Student: A phenylalanine sits on a strand of this target, a fibronectin type III domain-containing protein from Bacteroidota, next to a histidine and a pair of aspartates. A nanobody is modelled against that surface.

The target sequence is: MNVPGNNLGLSEVRVFGKGYGEKPSQVKGFDVNRQTDRRDVGFSWKPVKGAQGYNIRWGIAPDKLYQSWLLYEVDDHFMRNLDRDTKYYFTIEAFNENGISEKSEIVEVR

The starting nanobody is: DVQLVESGGGVVQPGGSLRLSCVASGYTSSIFTMGWYRQAPGKEREKVAHIFSSGGANYADSAKGRFTISRDESKNTVYLQMNSLRPEDTAAYYCRAGVTDYNRRYWGQGTLVTVSS

Co-folded model of the target and the binder:
Amino acid sequence: MNVPGNNLGLSEVRVFGKGYGEKPSQVKGFDVNRQTDRRDVGFSWKPVKGAQGYNIRWGIAPDKLYQSWLLYEVDDHFMRNLDRDTKYYFTIEAFNENGISEKSEIVEVR
Amino acid sequence: DVQLVESGGGVVQPGGSLRLSCVASGYTSSIFTMGWYRQAPGKEREKVAHIFSSGGANYADSAKGRFTISRDESKNTVYLQMNSLRPEDTAAYYCRAGVTDYNRRYWGQGTLVTVSS
Repeated sequence: MNVPGNNLGLSEVRVFGKGYGEKPSQVKGFDVNRQTDRRDVGFSWKPVKGAQGYNIRWGIAPDKLYQSWLLYEVDDHFMRNLDRDTKYYFTIEAFNENGISEKSEIVEVR
Repeated sequence: DVQLVESGGGVVQPGGSLRLSCVASGYTSSIFTMGWYRQAPGKEREKVAHIFSSGGANYADSAKGRFTISRDESKNTVYLQMNSLRPEDTAAYYCRAGVTDYNRRYWGQGTLVTVSS
């Protein structure tokens, strides 16, 4: 998402009312599951009204979710090539031109 | 490609039950998730339940405790058992499959559920 150029007055307005609409609400029902091949992970969630897309954030510790995977106009996703024996932590945010939702609860995948 | 065919819809009285079926055919080994969605007249389509091919299932709040999604391991078929049906459950119900190949998604044509006295 590109944000237009910055100045103090416009930046202040844009922080509170970007694009004259509301940012998406927090994603609910974020379900994350290892597949039959444990190197694979499936994701599913409840789509959020007004969301343009979603960002799955993930990593190997709950306070280090540094990886990011952007998705557009979907409510499920398949990810492969993870380590079969490593715990991973996942969260998801919804976004549109007005902003980014709060992240979901973090899901631990063993 | 995957093809999905729903069945089991119909007219039922409040408090009744229906079981929807969705049969997948084609390149079904690539399916990692299947789910049920519904769309009532004048409303947006909503996700009702999903199940991973590995077995995990989850439900929308409106469905919890009344609906059960299940999968027949051997037949690429997903069911939605709907109990304690109410007029607000009236909708077209659609099956969706997500596949591993390029994360493609497929929809069925839908089956109509009407709950009315």

How should I read the outcomes?

Tutor: Every structure and every change in binding is a prediction, and none is a measurement. Each mutant is made from the current lead and compared with it. Numbering runs sequentially along each chain and follows no antibody scheme.

Student: The binder's F32, in CDR1, rests against target G42, H77 and F78. Its F52, in CDR2, covers target D31, N33, G42, F43 and S44. What about F to Y at position 32 with F to W at position 52?

Tutor: Predicted affinity rises, and this becomes the current lead. Both rings keep their neighbours, while Y32 adds hydrogen bonds to the target backbone at H77 and F78, and W52 bonds to target D31. Adding polar bonds while keeping the packing probably outweighs the contacts lost elsewhere, but this mutant cannot separate the two mutations.

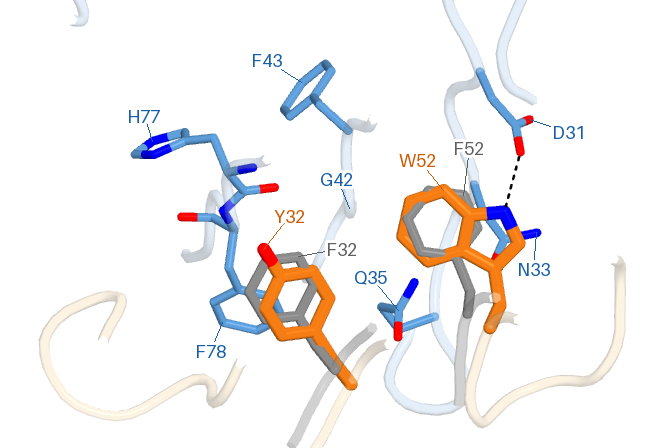
F to Y at position 32 and F to W at position 52, with old side chains gray, new ones orange, and target residues, including D31, H77 and F78, blue. Only one of the repeated predictions is pictured each time, with dashes for its possible hydrogen bonds; some don't hold up in repeat predictions, and the text doesn't count them.

Student: Binder S54 now hydrogen-bonds to target N33. How does S to T at position 54 fare?

Tutor: It ranks higher and is carried forward. Threonine keeps the bond and also leans on target Q35, to which binder S53 gains a hydrogen bond. The extra methyl group likely supplies packing without sacrificing the hydroxyl.

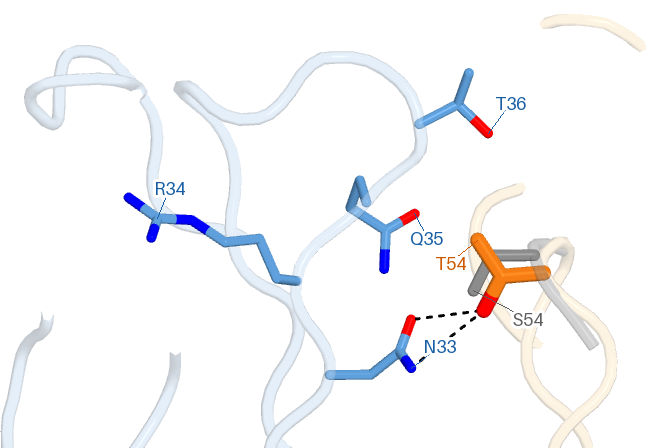
S to T at position 54, beside target N33 and Q35.

Student: In CDR3, N103 lies against target H77 and F78 and bonds to the F78 backbone. What does N to V at position 103 do?

Tutor: Predicted affinity falls sharply. Valine makes no lasting contact with the target, probably because it lacks the amide that held the backbone.

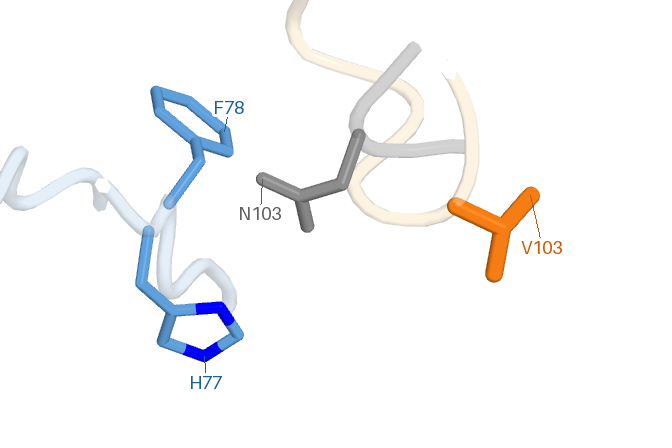
N to V at position 103, near target H77 and F78.

Student: Binder R105 touches target V74 and holds D76 through a salt bridge and a backbone hydrogen bond. What about R to Y at position 105?

Tutor: That is predicted to be harmful. Tyrosine touches and hydrogen-bonds to target D76, but the salt bridge is gone, and binder Y32 loses target H77. This acidic patch seems to prefer a positive partner.

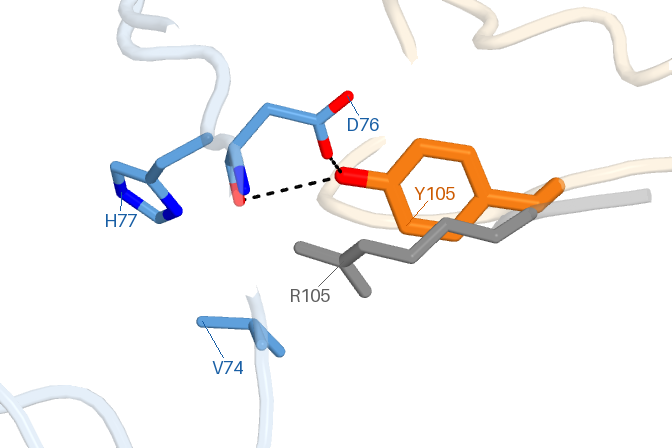
R to Y at position 105, with target V74, D76 and H77.

Student: Binder W52 spans the target strands around D31 and G42, and binder T100 touches target F78. Suppose we combine W to S at position 52 with T to Y at position 100?

Tutor: The mutant ranks far lower. It has no reliably predicted placement, so its contacts cannot be read. Losing the broad ring is a plausible cause, though the tyrosine may contribute.

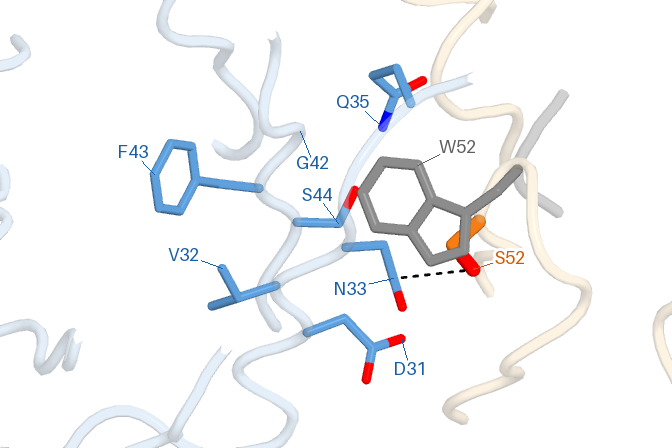
W to S at position 52, with target D31, N33 and G42 to S44.

Student: The binder's N103 meets target H77 and F78, and its R105 meets target V74 and D76. What follows from N to S at position 103 with R to F at position 105?

Tutor: Predicted affinity falls. S103 has no stable partner, F105 only grazes target D76, and binder K64 comes near the like-charged target K46. The lost backbone bonds and salt bridge probably outweigh new contacts elsewhere.

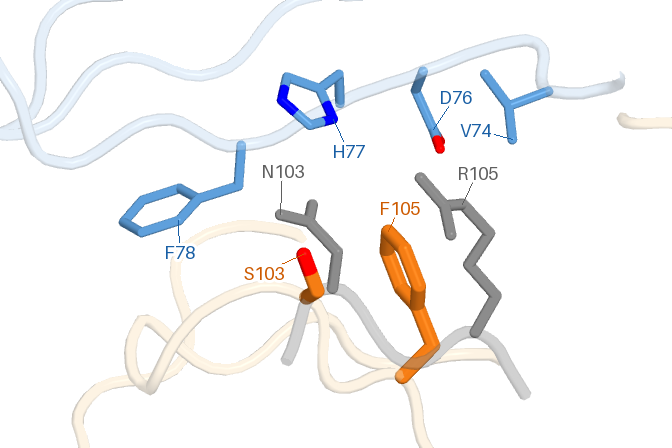
N to S at position 103 and R to F at position 105, near target D76, H77 and F78.

Student: Binder S53 hydrogen-bonds to target Q35. How about S to Q at position 53?

Tutor: It ranks lower. Glutamine keeps a bond to Q35 and adds packing against it, so the contacts do not explain the drop.

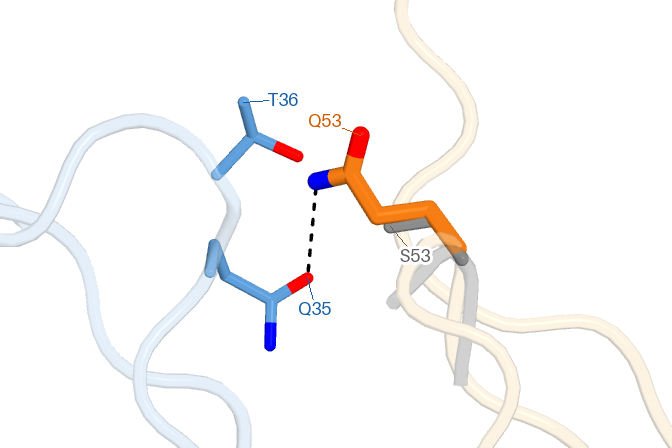
S to Q at position 53, beside target Q35 and T36.

Student: Binder W52 bonds to target D31 and covers N33 and G42 to S44. What happens with W to K at position 52?

Tutor: It is predicted to be very harmful, and no trustworthy arrangement of the complex emerges. Lysine could in principle pair with the aspartate, but a thin, flexible chain probably cannot replace a flat ring lying across strands.

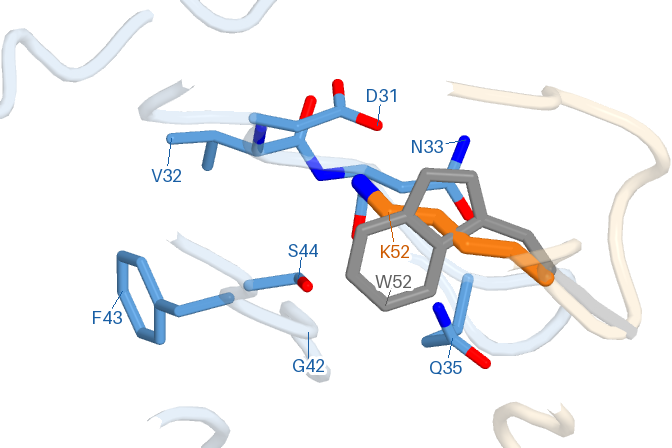
W to K at position 52, laid onto the earlier design's pose, with target D31, N33 and G42 to S44.

Student: Binder H50 touches and hydrogen-bonds to target D31 and S44. What about H to K at position 50?

Tutor: Predicted affinity falls. Lysine forms a salt bridge with D31 and still touches S44, but no longer bonds to that serine. Histidine's ability to link both partners seems worth more than the charge pair.

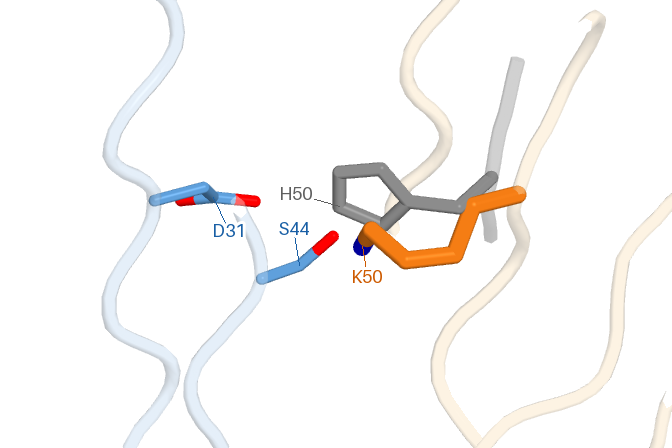
H to K at position 50, with target D31 and S44.

Student: In CDR1, T33 only brushes target D76. Where does T to I at position 33 rank?

Tutor: Higher, so it becomes the current lead. Isoleucine makes just glancing contact with target S44 and D76, which leaves the gain unexplained.

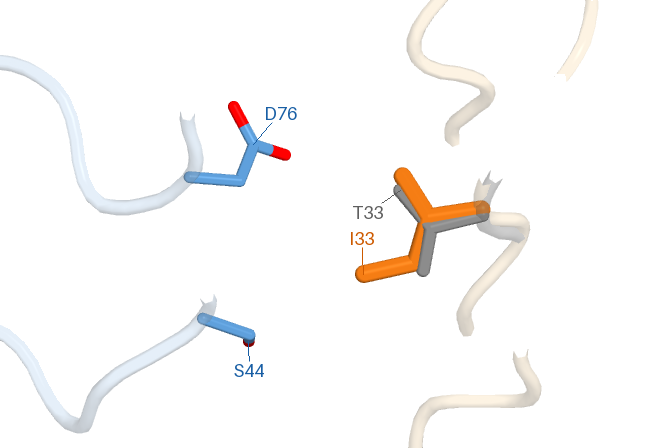
T to I at position 33, near target S44 and D76.

Student: Binder Y32 sits against target G42, H77 and F78, bonding to the backbone of the latter two. What does Y to Q at position 32 do?

Tutor: Predicted affinity falls steeply. Glutamine retains only the packing against F78, and binder H50 and S53 lose their bonds to target S44 and Q35. The ring likely both fills this space and carries the hydroxyl within reach of the backbone.

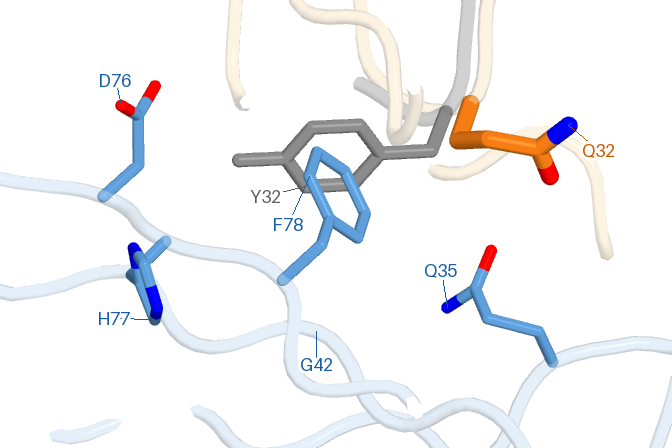
Y to Q at position 32, with target G42, H77 and F78.

Student: The binder's W52 covers the strands around target D31 and S44, and its S53 bonds to target Q35. What about W to F at position 52 with S to Y at position 53?

Tutor: The pair is predicted to be harmful. F52 keeps most of the packing but loses target S44 and the D31 bond, while Y53 finds no steady partner. From this mutant alone, either loss could be responsible.

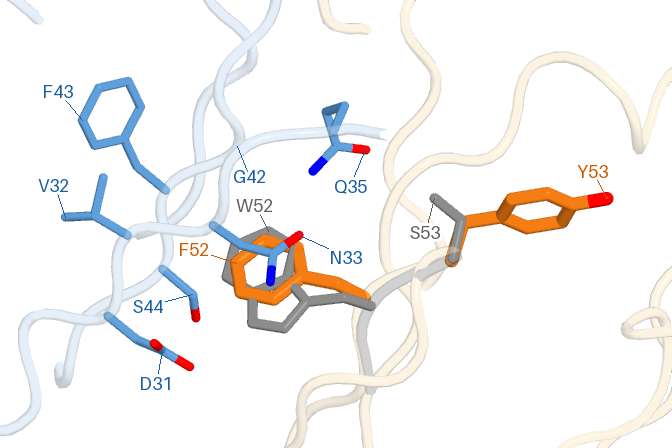
W to F at position 52 and S to Y at position 53, near target D31, Q35 and S44.

Student: Binder N103 now bonds to target H77 as well as the F78 backbone. How does N to M at position 103 fare?

Tutor: It ranks lower. Methionine does not settle against the target, and binder Y32 loses its own bond to the F78 backbone. Hydrophobic bulk appears to be a poor substitute for the amide.

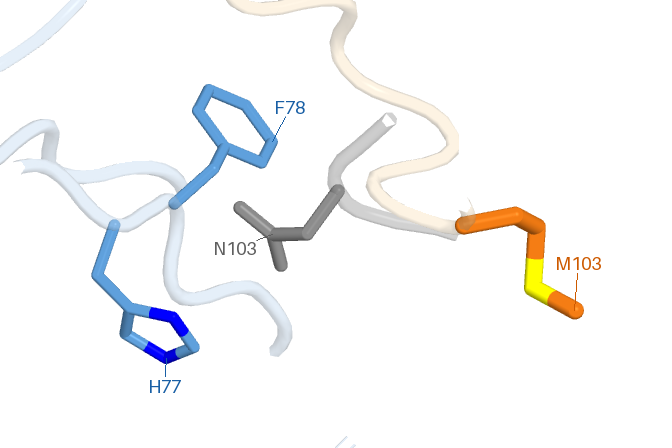
N to M at position 103, beside target H77 and F78.

Student: Binder T100 touches target F78 and now bonds to R80, while binder R105 pairs with target D76. What about T to M at position 100 with R to N at position 105?

Tutor: Together they are predicted to be very harmful. M100 keeps F78 but loses R80, and N105 merely skims target E73 to D76. Binder K47 also loses its salt bridge to target D75. A weaker hold on the acidic patch is a likely cause, though neither mutation is isolated.

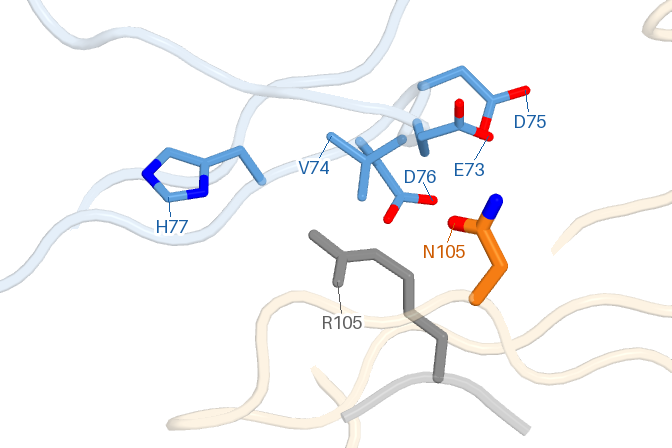
R to N at position 105, with target E73 to H77.

Student: With binder N103 on target H77 and F78, and binder R105 on target V74 and D76, what comes of N to W at position 103 plus R to Y at position 105?

Tutor: That mutant ranks far lower. W103 makes no persistent contact. Y105 keeps V74 and the D76 backbone bond, but that salt bridge goes, as does the one between binder K47 and target D75. Large rings apparently cannot make up for the amide and the charge.

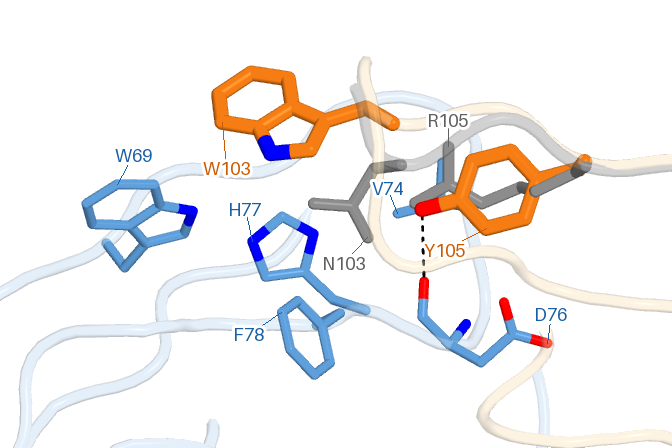
N to W at position 103 and R to Y at position 105, near target V74, D76, H77 and F78.

Student: Binder W52 bonds to target D31 and reaches across to S44. What does W to F at position 52 do alone?

Tutor: It is predicted to be harmless, ranking about level, and the current lead keeps tryptophan. Phenylalanine still covers target D31, N33, G42 and F43, so aromatic packing seems to matter more than the hydrogen bond. This points to Y53 as the trouble in its pairing with F52, and hints that Y32 drove the earliest gain.

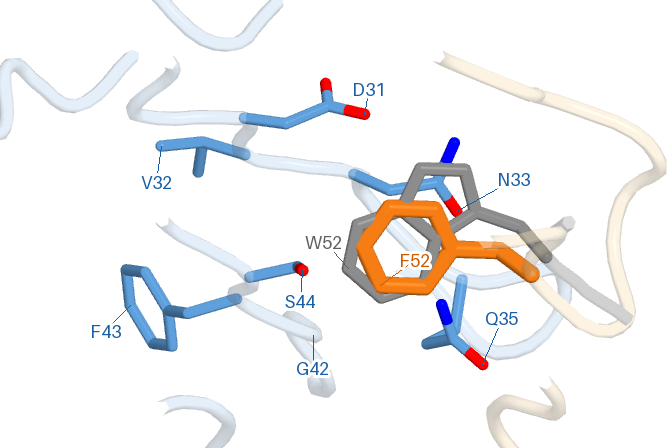
W to F at position 52, with target D31, N33 and G42 to S44.

Student: Binder T54 bonds to target N33 and touches Q35. What about T to L at position 54?

Tutor: Predicted affinity falls. Leucine touches target Q35 and T36 but cannot bond to N33, suggesting that the hydroxyl counts for more than added bulk.

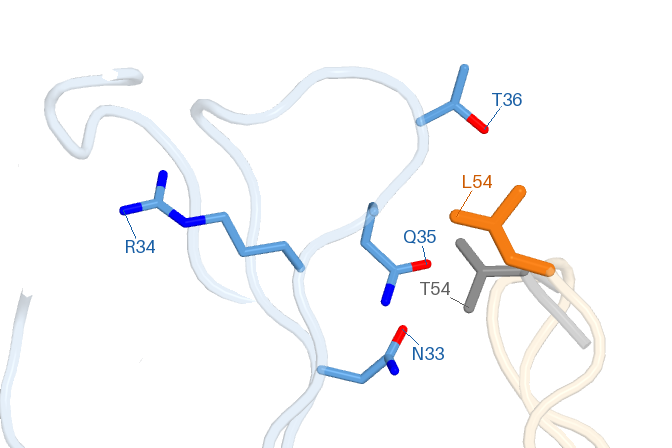
T to L at position 54, beside target N33, Q35 and T36.

Student: In CDR2, N58 rests on target D31. How does N to S at position 58 compare?

Tutor: Predicted affinity is about unchanged, and the current lead keeps asparagine. Serine trades the packing for a hydrogen bond to D31, seemingly an even exchange.

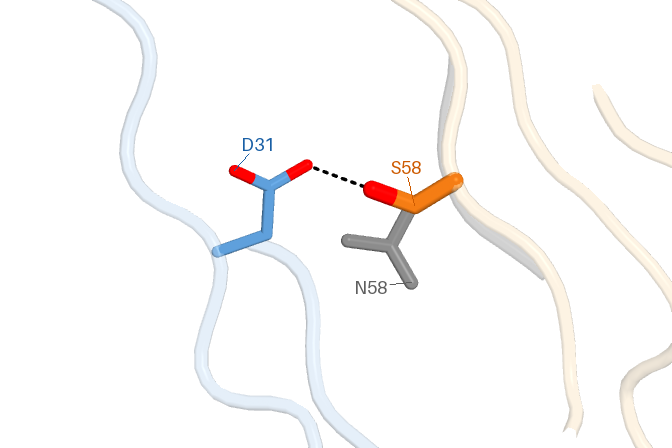
N to S at position 58, next to target D31.

Student: Which design comes out best overall?

Tutor: The one carrying Y32, I33, W52 and T54, which ranks far higher than the start. Its interface is predicted with confidence.

Its sequence is: DVQLVESGGGVVQPGGSLRLSCVASGYTSSIYIMGWYRQAPGKEREKVAHIWSTGGANYADSAKGRFTISRDESKNTVYLQMNSLRPEDTAAYYCRAGVTDYNRRYWGQGTLVTVSS

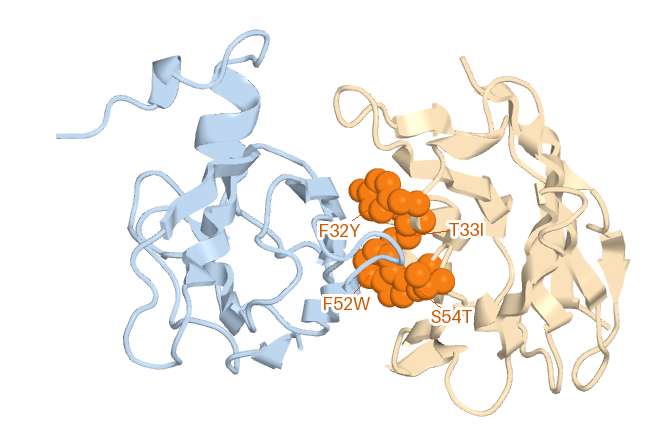
The whole final complex, with the target pale blue, the binder pale orange, and side chains that differ from the start as orange spheres.

Student: So what does this target want from a binder?

Tutor: The predictions favor aromatic rings over the strands: tyrosine at binder position 32, reaching the target backbone at H77 and F78, and tryptophan or phenylalanine at 52. They favor well-placed hydrogen bonds from the binder's H50, S53, T54 and N103. Isoleucine is preferred at 33 for unclear reasons, and 58 accepts asparagine or serine.

Opposite target D75 and D76, they favor positive charge. Binder R105 supplies it alongside K47 and R96, although no mutant tests those two.

They argue against removing the ring at 32 or 52, neutralizing 105, putting lysine at 50, lengthening the small hydroxyl side chains at 53 and 54 into bulky ones, or giving up the amide at 103.